Reading the interface of an antibody against Gp62

The target is Gp62, modelled here as a small, largely helical chain. The binding site spans helices and connecting loops, mostly toward its N-terminal end, and mixes basic, polar and hydrophobic side chains.

Target sequence: MSQFPERLKYLRKENLLTQKEIANLLNIQRVTYSHYETGRSQPSIDTLILLSNIFDCSIDYLVGISDNKKKV

Starting antibody Fv: VH: QVQLVQSGAEVKKPGASVKVSCKASGYSFRRYQLTWVRQAPGQGLEWMGWISPRFGMTNYAQRLQGRVTMTTDTSTSTAYMELRSLRSDDTAVYYCARLPPYAGDDDYDVENPWGQGTLVTVSS VL: DIQMTQSPSSLSASVGDRVTITCRASQSVYDDLNWYQQKPGKAPKLLISAASFLQSGVPSRFSGSGSGTDFTLTISSLQPDDFATYYCQQEVGSTTTFGQGTKLEIK

A model of the two together, with the target as the first chain:
């Protein structure tokens, strides 16, 4: 299992955003977003790109391959 | 303390436009989405749309597409709602509010401030 | 769009009564439903979020239940301050809708 659900939740809370606020930014239902944080489902590549931009972090950090947040 | 203070009542003729302001204080204006809701006399609440100051995004009720524009000025912590091509059935009290978003496991002692409302009367 | 239908449109009740107001969604809104109280000339006040989460400062006689399409607001023992209009609101997607309202009057 990837670290993505845990990192996603960490990044959202670090940015002081609710699940509803993030879901609005992604133009999805709050429950759909909630499943990303529990690991019940995984986002599309396009959604990962949006999340990387919202959090201003690298995709590698977001999916748990790297501990380095900086975008390349 | 969190406050939303709206501009004063307006009387307009059909075909005109109105722009209602909503000045926020007591919280980080950029961080929260702001919603506009209206209520015609003796009627229920009607959602008009929301705006995210931080991300510059809006979403409008389908019935109002093409007639409504929501904007913000983060330097003054003020949101604006403009409704064009006014009709008599646009007579209503217009509210701005920071509606509480649901987020599952988050702490939701979240304030739900509403502006005091702005009466817009459209009459010939 | 998701329609929210409240029942009843109005009701009369006495102080001390147990009151229930229902809200039905045209499709599942999960738990993404709020209840508001509004008194004449005032902005609405949030009572309950997430179908059942009671807000700070709201009396414990208010409760909410339900999920999916069917929701209930209950006032266990009606007080004089509770005469108002009540609205449900769904926020499951990026848009939202309110129910048409339920006016609660003193008998």
């Amino acid at each position: 299992m990837s670290q993505f659900p845990e990192r996603l939740k960490y990044l959202r809370k670090e940015n002081l955003l609710t699940q509803k606020e993030i879901a609005n930014l992604l133009n999805i239902q709050r429950v759909t977003y909630s499943h990303y944080e529990t690991g019940r489902s995984q986002p599309s590549i396009d959604t990962l790109i949006l999340l990387s931009n919202i959090f201003d972090c690298s995709i590698d950090y977001l999916v748990g391959i790297s501990d380095n947040k900086k975008k390349v | 303390q969190v406050q939303l203070v709206q501009s004063g009542a307006e009387v307009k003729k059909p075909g005109a436009s109105v722009k209602v302001s909503c000045k926020a204080s007591g919280y980080s204006f950029r961080r929260y989405q702001l919603t506009w809701v209206r209520q015609a006399p003796g009627q229920g609440l009607e959602w008009m749309g929301w705006i995210s100051p931080r991300f510059g995004m809006t979403n409008y009720a389908q019935r109002l597409q093409g007639r409504v524009t929501m904007t913000t000025d983060t330097s003054t912590s003020t949101a604006y709602m403009e409704l064009r091509s006014l009709r008599s059935d646009d007579t209503a009290v217009y509210y701005c509010a920071r509606l509480p978003p649901y987020a599952g496991d988050d702490d939701y002692d979240v304030e739900n401030p509403w502006g005091q409302g702005t009466l817009v009367t459209v009459s010939s | 769009d998701i329609q929210m239908t409240q029942s009843p449109s109005s009701l009369s009740a006495s102080v001390g009564d147990r009151v229930t107001i229902t809200c039905r969604a045209s499709q599942s809104v999960y738990d993404d439903l709020n209840w508001y109280q509004q008194k004449p000339g005032k902005a609405p006040k949030l009572l309950i979020s997430a179908a059942s989460f009671l807000q700070s400062g709201v009396p414990s006689r208010f409760s909410g239940s339900g999920s999916g399409t069917d929701f209930t607001l209950t006032i266990s023992s009606l007080q004089p301050d509770d005469f108002a209009t009540y609205y449900c609101q769904q926020e499951v997607g990026s848009t939202t809708t309110f129910g048409q309202g339920t006016k609660l009057e003193i008998k």

Nothing here is measured in a lab: structures and binding outcomes alike are computational predictions. Numbering runs sequentially along each chain rather than following an antibody scheme. Each step is compared with the current lead, which at first is the starting Fv.

1. With heavy-chain F55L and light-chain S94G, the antibody is predicted to bind less strongly. In the lead, heavy-chain Phe55 rests against target Leu25 and Ile54, while light-chain Ser94 hydrogen bonds to target Asn27. The variant cannot be placed reliably, so its contacts are unknown. Leucine offers less hydrophobic surface and glycine has no hydroxyl, and either could be the cost.

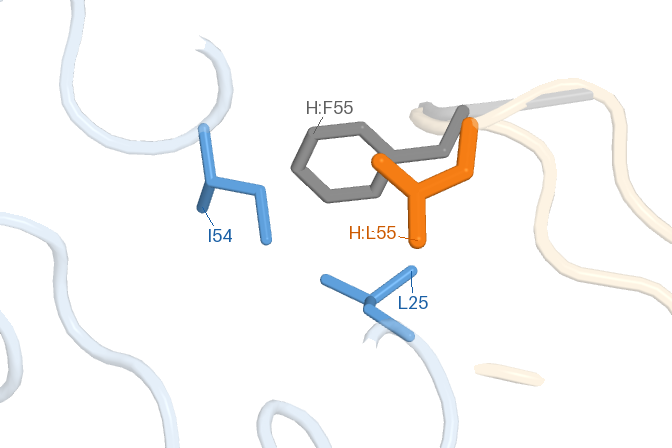
Heavy-chain F55L near target Leu25 and Ile54, with the variant laid onto the earlier design's pose; in close-ups, old side chains are gray, new ones orange and target residues blue. Here and below, any dashes link polar atoms that lie close in one sampled model; some don't hold up in repeat predictions, and the text doesn't count them.

2. The computed verdict on heavy-chain W50T with light-chain D32Q is reduced binding. Heavy-chain Trp50 lies against target Asn24, and light-chain Asp32 forms a salt bridge with target Arg30. No dependable pose emerges, but threonine is far smaller than tryptophan and neutral glutamine cannot form an ion pair. Both original contacts are plausibly weakened.

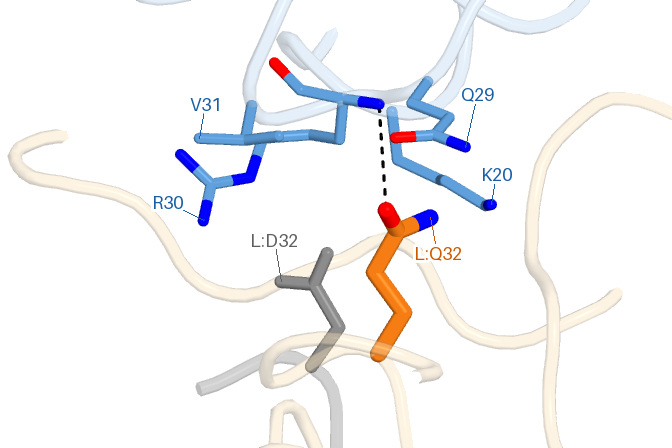
Light-chain D32Q with target Lys20, Gln29, Arg30 and Val31.

3. Heavy-chain R31K and G104S together leave predicted affinity about the same. Heavy-chain Lys31 leans on target Leu16 as arginine does, probably through the aliphatic stem they share. Heavy-chain Gly104 only grazes target Gln19 and Arg30, and serine just brushes Arg12 and Gln19. With so little changed, the lead stays.

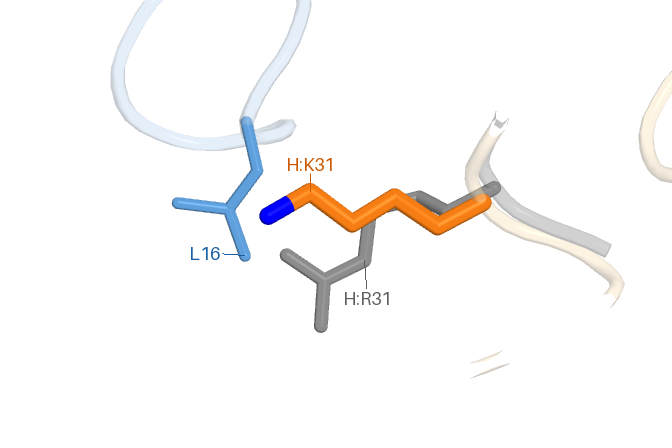
Heavy-chain R31K beside target Leu16.

4. Computed for heavy-chain W50S with light-chain D32E and E91Y: weaker binding. The heavy chain again gives up the large ring facing target Asn24. In the light chain, the acid facing target Arg30 gets longer, and Glu91, which has a backbone hydrogen bond with target Lys20, loses its charge. Without a trustworthy pose these effects cannot be separated, though shrinking heavy-chain Trp50 has now featured in two losses.

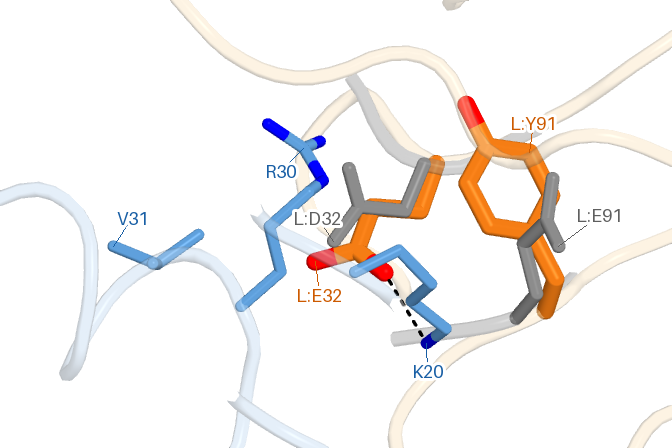
Light-chain D32E and E91Y with target Lys20, Arg30 and Val31.

5. Given heavy-chain S52T and Y102W, the antibody is expected to bind less strongly. Heavy-chain Ser52 makes only glancing contact with target Leu25, while Tyr102 lies against target Arg30, a common pairing of aromatic ring and arginine. The added methyl or the larger ring might fit poorly, but the variant's placement is too uncertain to tell.

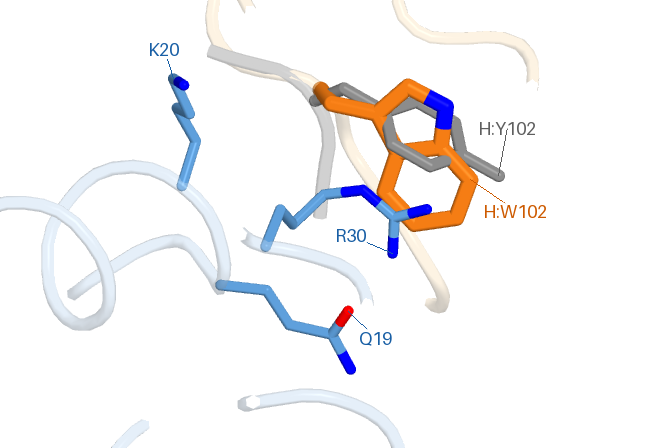
Heavy-chain Y102W with target Gln19, Lys20 and Arg30.

6. The predicted verdict on heavy-chain F55W and D106E with light-chain S94Q is essentially unchanged binding. The new contacts are unresolved, but each substitution preserves a chemical type. The heavy chain keeps an aromatic for target Leu25 and Ile54 and an acid for target Arg12, and the light chain keeps a polar group for target Asn27. That may explain the tolerance. The lead is retained.

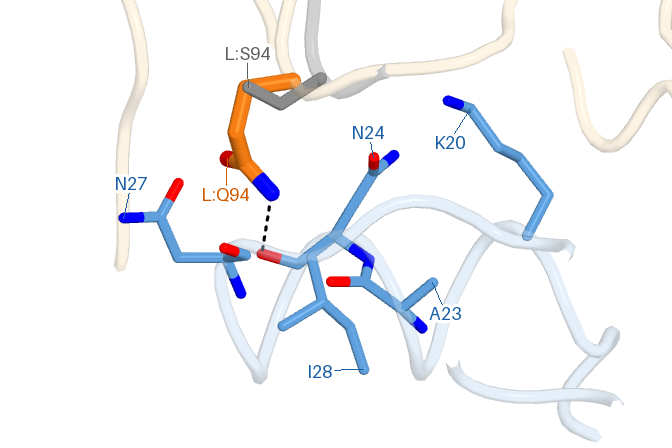
Light-chain S94Q with target Lys20, Ala23, Asn24, Asn27 and Ile28.

7. Combining heavy-chain G104D with light-chain D32S and S94G decreases predicted affinity. The light chain gives up both its acid for target Arg30 and its hydroxyl for target Asn27. Heavy-chain position 104, hardly in contact before, adds a negative charge beside an already acidic stretch of its own loop. No reliable pose is available, but the two lost polar groups are reasonable suspects.

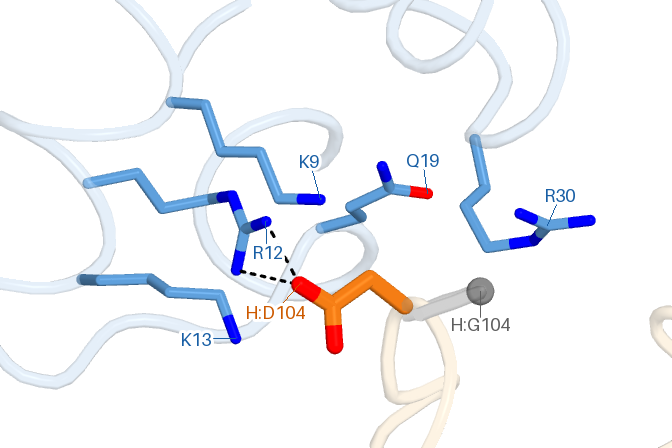
Heavy-chain G104D with target Lys9, Arg12, Lys13, Gln19 and Arg30.

8. Computed for heavy-chain D107L with light-chain E91D: much tighter binding. Heavy-chain Asp107 has no stable contact, whereas leucine nestles against target Lys13, Leu16 and Leu17, a largely hydrophobic surface that suits it better than a carboxylate. Light-chain Asp91 keeps the backbone hydrogen bond with target Lys20 and adds packing and a salt bridge there, so the shorter acid seems better positioned. Heavy-chain Phe55 also reaches target Leu17 and heavy-chain Asp105 meets target Thr18, although light-chain Asp32 loses its packing on target Arg30. Either substitution could drive the gain, and both enter the current lead.

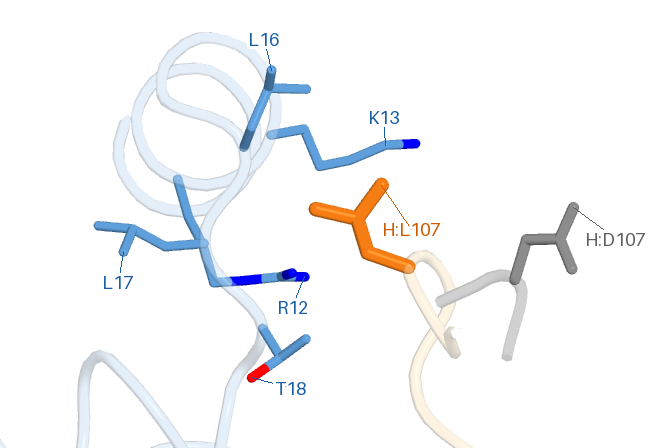
Heavy-chain D107L with target Arg12, Lys13, Leu16, Leu17 and Thr18.

9. With heavy-chain D106L and light-chain G93T, the antibody is predicted to bind far less strongly. In the current lead, heavy-chain Asp106 forms salt bridges with target Lys9, Arg12 and Lys13, which leucine cannot do. Light-chain Gly93 has a backbone hydrogen bond with target Lys20, which need not depend on a side chain. The variant's pose is uncertain, but removing the acid from that basic cluster is the likelier cause.

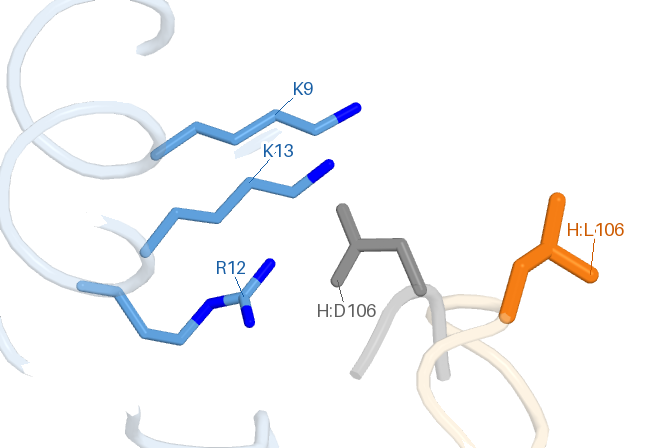
Heavy-chain D106L with target Lys9, Arg12 and Lys13.

10. The modelled verdict on heavy-chain R31K and D106P is reduced binding. Heavy-chain Pro106 holds no lasting contact, so the salt bridges to target Lys9, Arg12 and Lys13 disappear, and neighboring Asp105 stops packing against target Gln19. Heavy-chain Lys31 only skims target Leu16 and Glu21. Since R31K is tolerated in step 3, suspicion falls mainly on the proline.

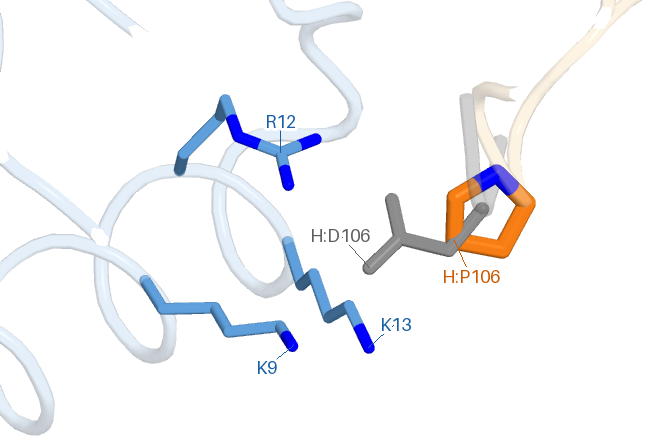
Heavy-chain D106P with target Lys9, Arg12 and Lys13.

11. Heavy-chain Y102W together with light-chain G93R sharply decreases predicted affinity. The tyrosine against target Arg30 is enlarged again, and a long cationic side chain replaces the glycine next to target Lys20. Crowding and charge repulsion are both plausible, though there is no credible pose to check them against.

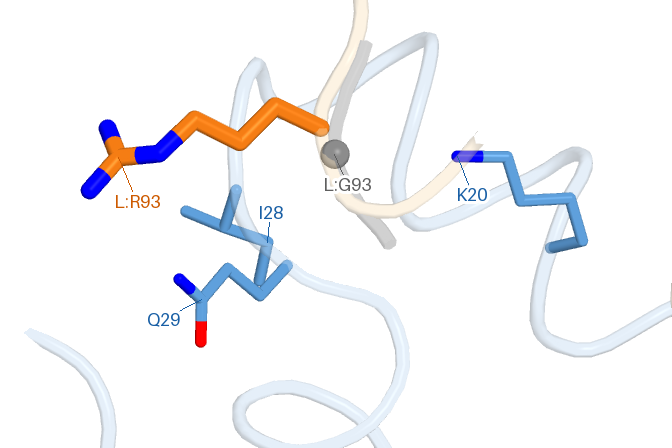
Light-chain G93R with target Lys20, Ile28 and Gln29.

12. Computed for heavy-chain Y102D and L107W: much weaker binding. Aspartate might look like a natural partner for target Arg30, but it sacrifices the ring that lies against it. Tryptophan may be too bulky for the spot leucine occupies by target Lys13, Leu16 and Leu17. Both ideas remain inferences, as the variant has no well-defined placement.

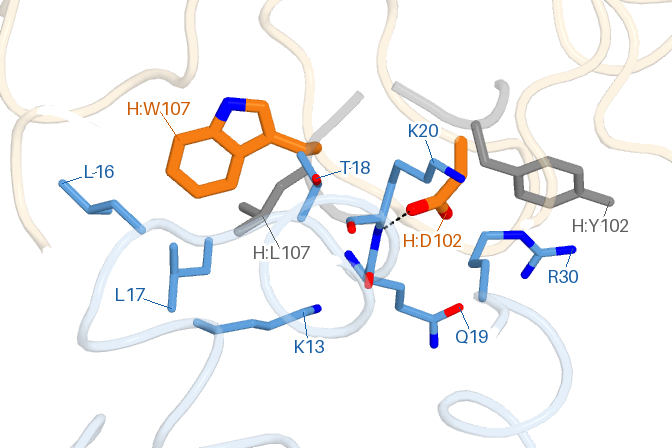
Heavy-chain L107W and Y102D with target Lys13, Leu16, Leu17, Thr18, Gln19, Lys20 and Arg30.

13. Given light-chain V92A and G93T, the antibody is expected to bind more strongly. Light-chain Ala92 keeps the backbone-to-backbone hydrogen bond with target Arg30 but gives up valine's contact with target Gln29. Light-chain Thr93 takes over that contact and retains the backbone hydrogen bond with target Lys20, so the smaller neighbor may make room for it. Light-chain Asp32 regains its packing on target Arg30, and light-chain Ser94 shifts its packing from target Asn27 to Asn24. Both substitutions join the current lead, and threonine's tolerance here further implicates D106L in step 9.

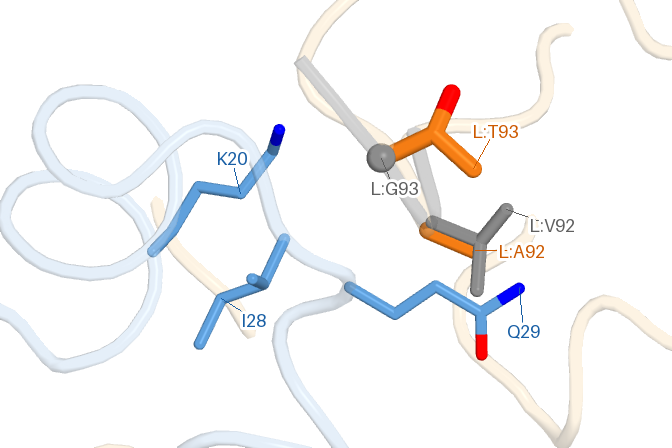
Light-chain G93T and V92A with target Lys20, Ile28 and Gln29.

14. The computed verdict on heavy-chain S28T, Q33F and G104K is improved binding. Heavy-chain Gln33 hydrogen bonds to target Asn24 and the backbone of Glu21. Phenylalanine trades those bonds for packing across target Glu21, Asn24 and Leu25, extending the hydrophobic contact around that leucine. Light-chain Asp31 also gains a salt bridge with target Arg30. Heavy-chain positions 28 and 104 have no persistent contact before or after, so Phe33 is the most visible explanation, though it is not tested alone. All three are carried into the current lead.

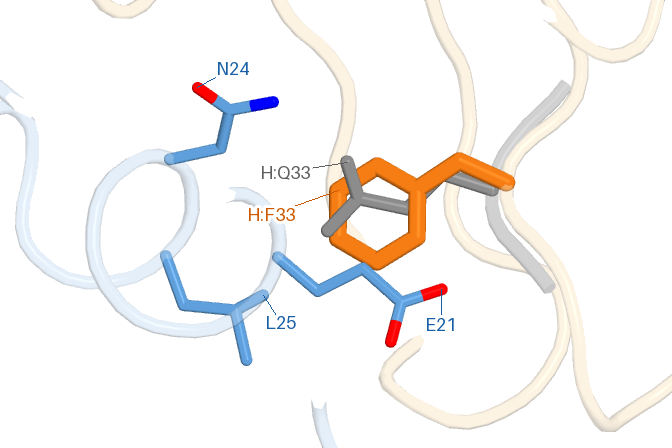
Heavy-chain Q33F with target Glu21, Asn24 and Leu25.

15. Introducing heavy-chain W50N and L107Y with light-chain T93S greatly decreases predicted affinity. The pose shifts, and none of the new residues keeps a stable contact. The heavy chain loses the packing of Trp50 on target Asn24, Leu107 on target Leu16 and Leu17, and Pro101 on target Thr18. Light-chain position 93 lets go of target Lys20 and Gln29. The blame cannot be assigned, but a smaller heavy-chain residue 50 and an aromatic at 107 both echo earlier losses.

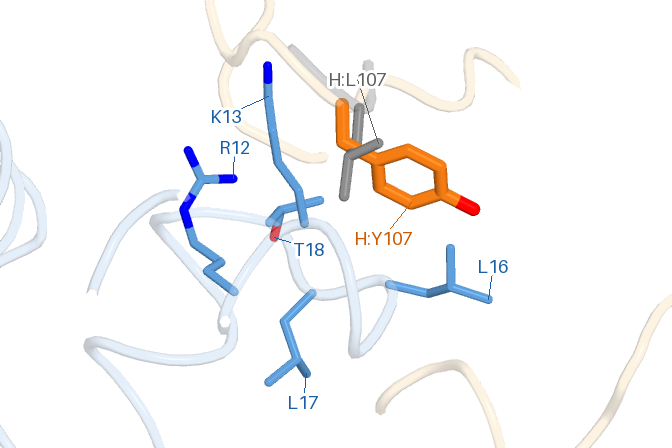
Heavy-chain L107Y with target Arg12, Lys13, Leu16, Leu17 and Thr18.

16. Computed for heavy-chain A103P and D106E with light-chain V29I: roughly unaltered binding. Heavy-chain Glu106 keeps the salt bridges with target Lys9 and Arg12 and still rests on Lys13, though without pairing with its charge. Heavy-chain Leu107 picks up target Thr18, while the other two substituted positions stay out of steady contact. As in step 6, either acid seems acceptable at heavy-chain 106. The current lead stands.

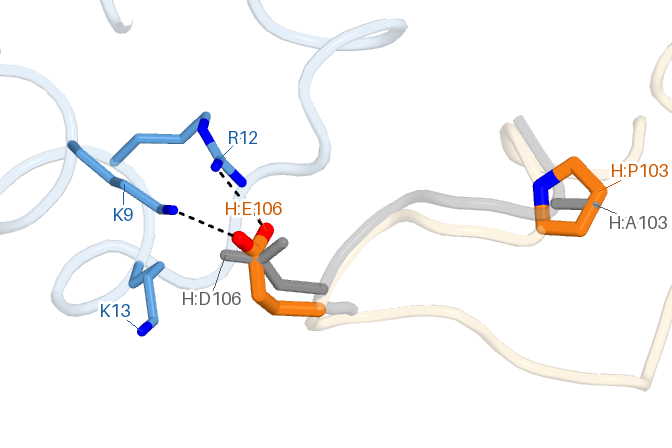
Heavy-chain D106E and A103P with target Lys9, Arg12 and Lys13.

The best design is the one from step 14, with heavy-chain S28T, Q33F, G104K and D107L plus light-chain E91D, V92A and G93T. It is predicted to bind far more strongly than the start, and its interface is modelled with confidence.

Final sequence: VH: QVQLVQSGAEVKKPGASVKVSCKASGYTFRRYFLTWVRQAPGQGLEWMGWISPRFGMTNYAQRLQGRVTMTTDTSTSTAYMELRSLRSDDTAVYYCARLPPYAKDDLYDVENPWGQGTLVTVSS VL: DIQMTQSPSSLSASVGDRVTITCRASQSVYDDLNWYQQKPGKAPKLLISAASFLQSGVPSRFSGSGSGTDFTLTISSLQPDDFATYYCQQDATSTTTFGQGTKLEIK

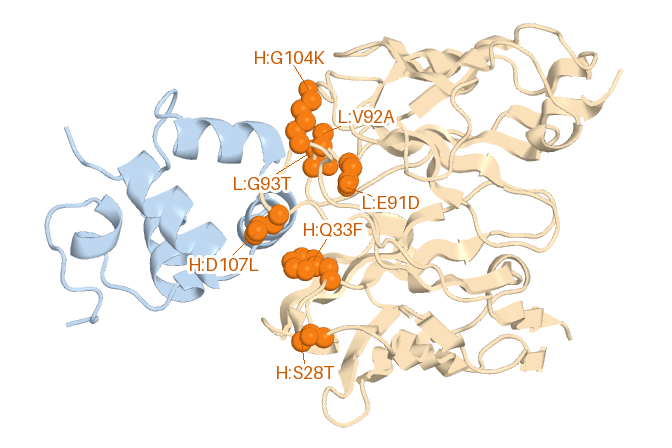
The final complex, with the target pale blue, the binder pale orange and side chains that differ from the start as orange spheres.

For this target, the predictions favor acids facing its basic residues. Heavy-chain Asp105 and an aspartate or glutamate at 106 serve the target's Lys9, Arg12 and Lys13 cluster. Light-chain Asp91 pairs with target Lys20, and light-chain Asp31 and Asp32 with target Arg30.

They also favor well-fitted nonpolar surfaces on the heavy chain: Leu107 against target Leu16 and Leu17, aromatics at 33, 50 and 55 around target Asn24 and Leu25, and Tyr102 against target Arg30. On the light chain, compact Ala92 and Thr93 preserve backbone hydrogen bonds, and a polar residue at 94 suits target Asn27.

In the heavy chain, the predictions argue against shrinking Trp50, replacing Tyr102, removing the acid at 106 or putting an aromatic at 107. In the light chain, they argue against replacing Asp32 or using arginine at 93 or glycine at 94. Every step changes several residues at once, so these preferences are inferred from combinations and are firmest where a pattern recurs.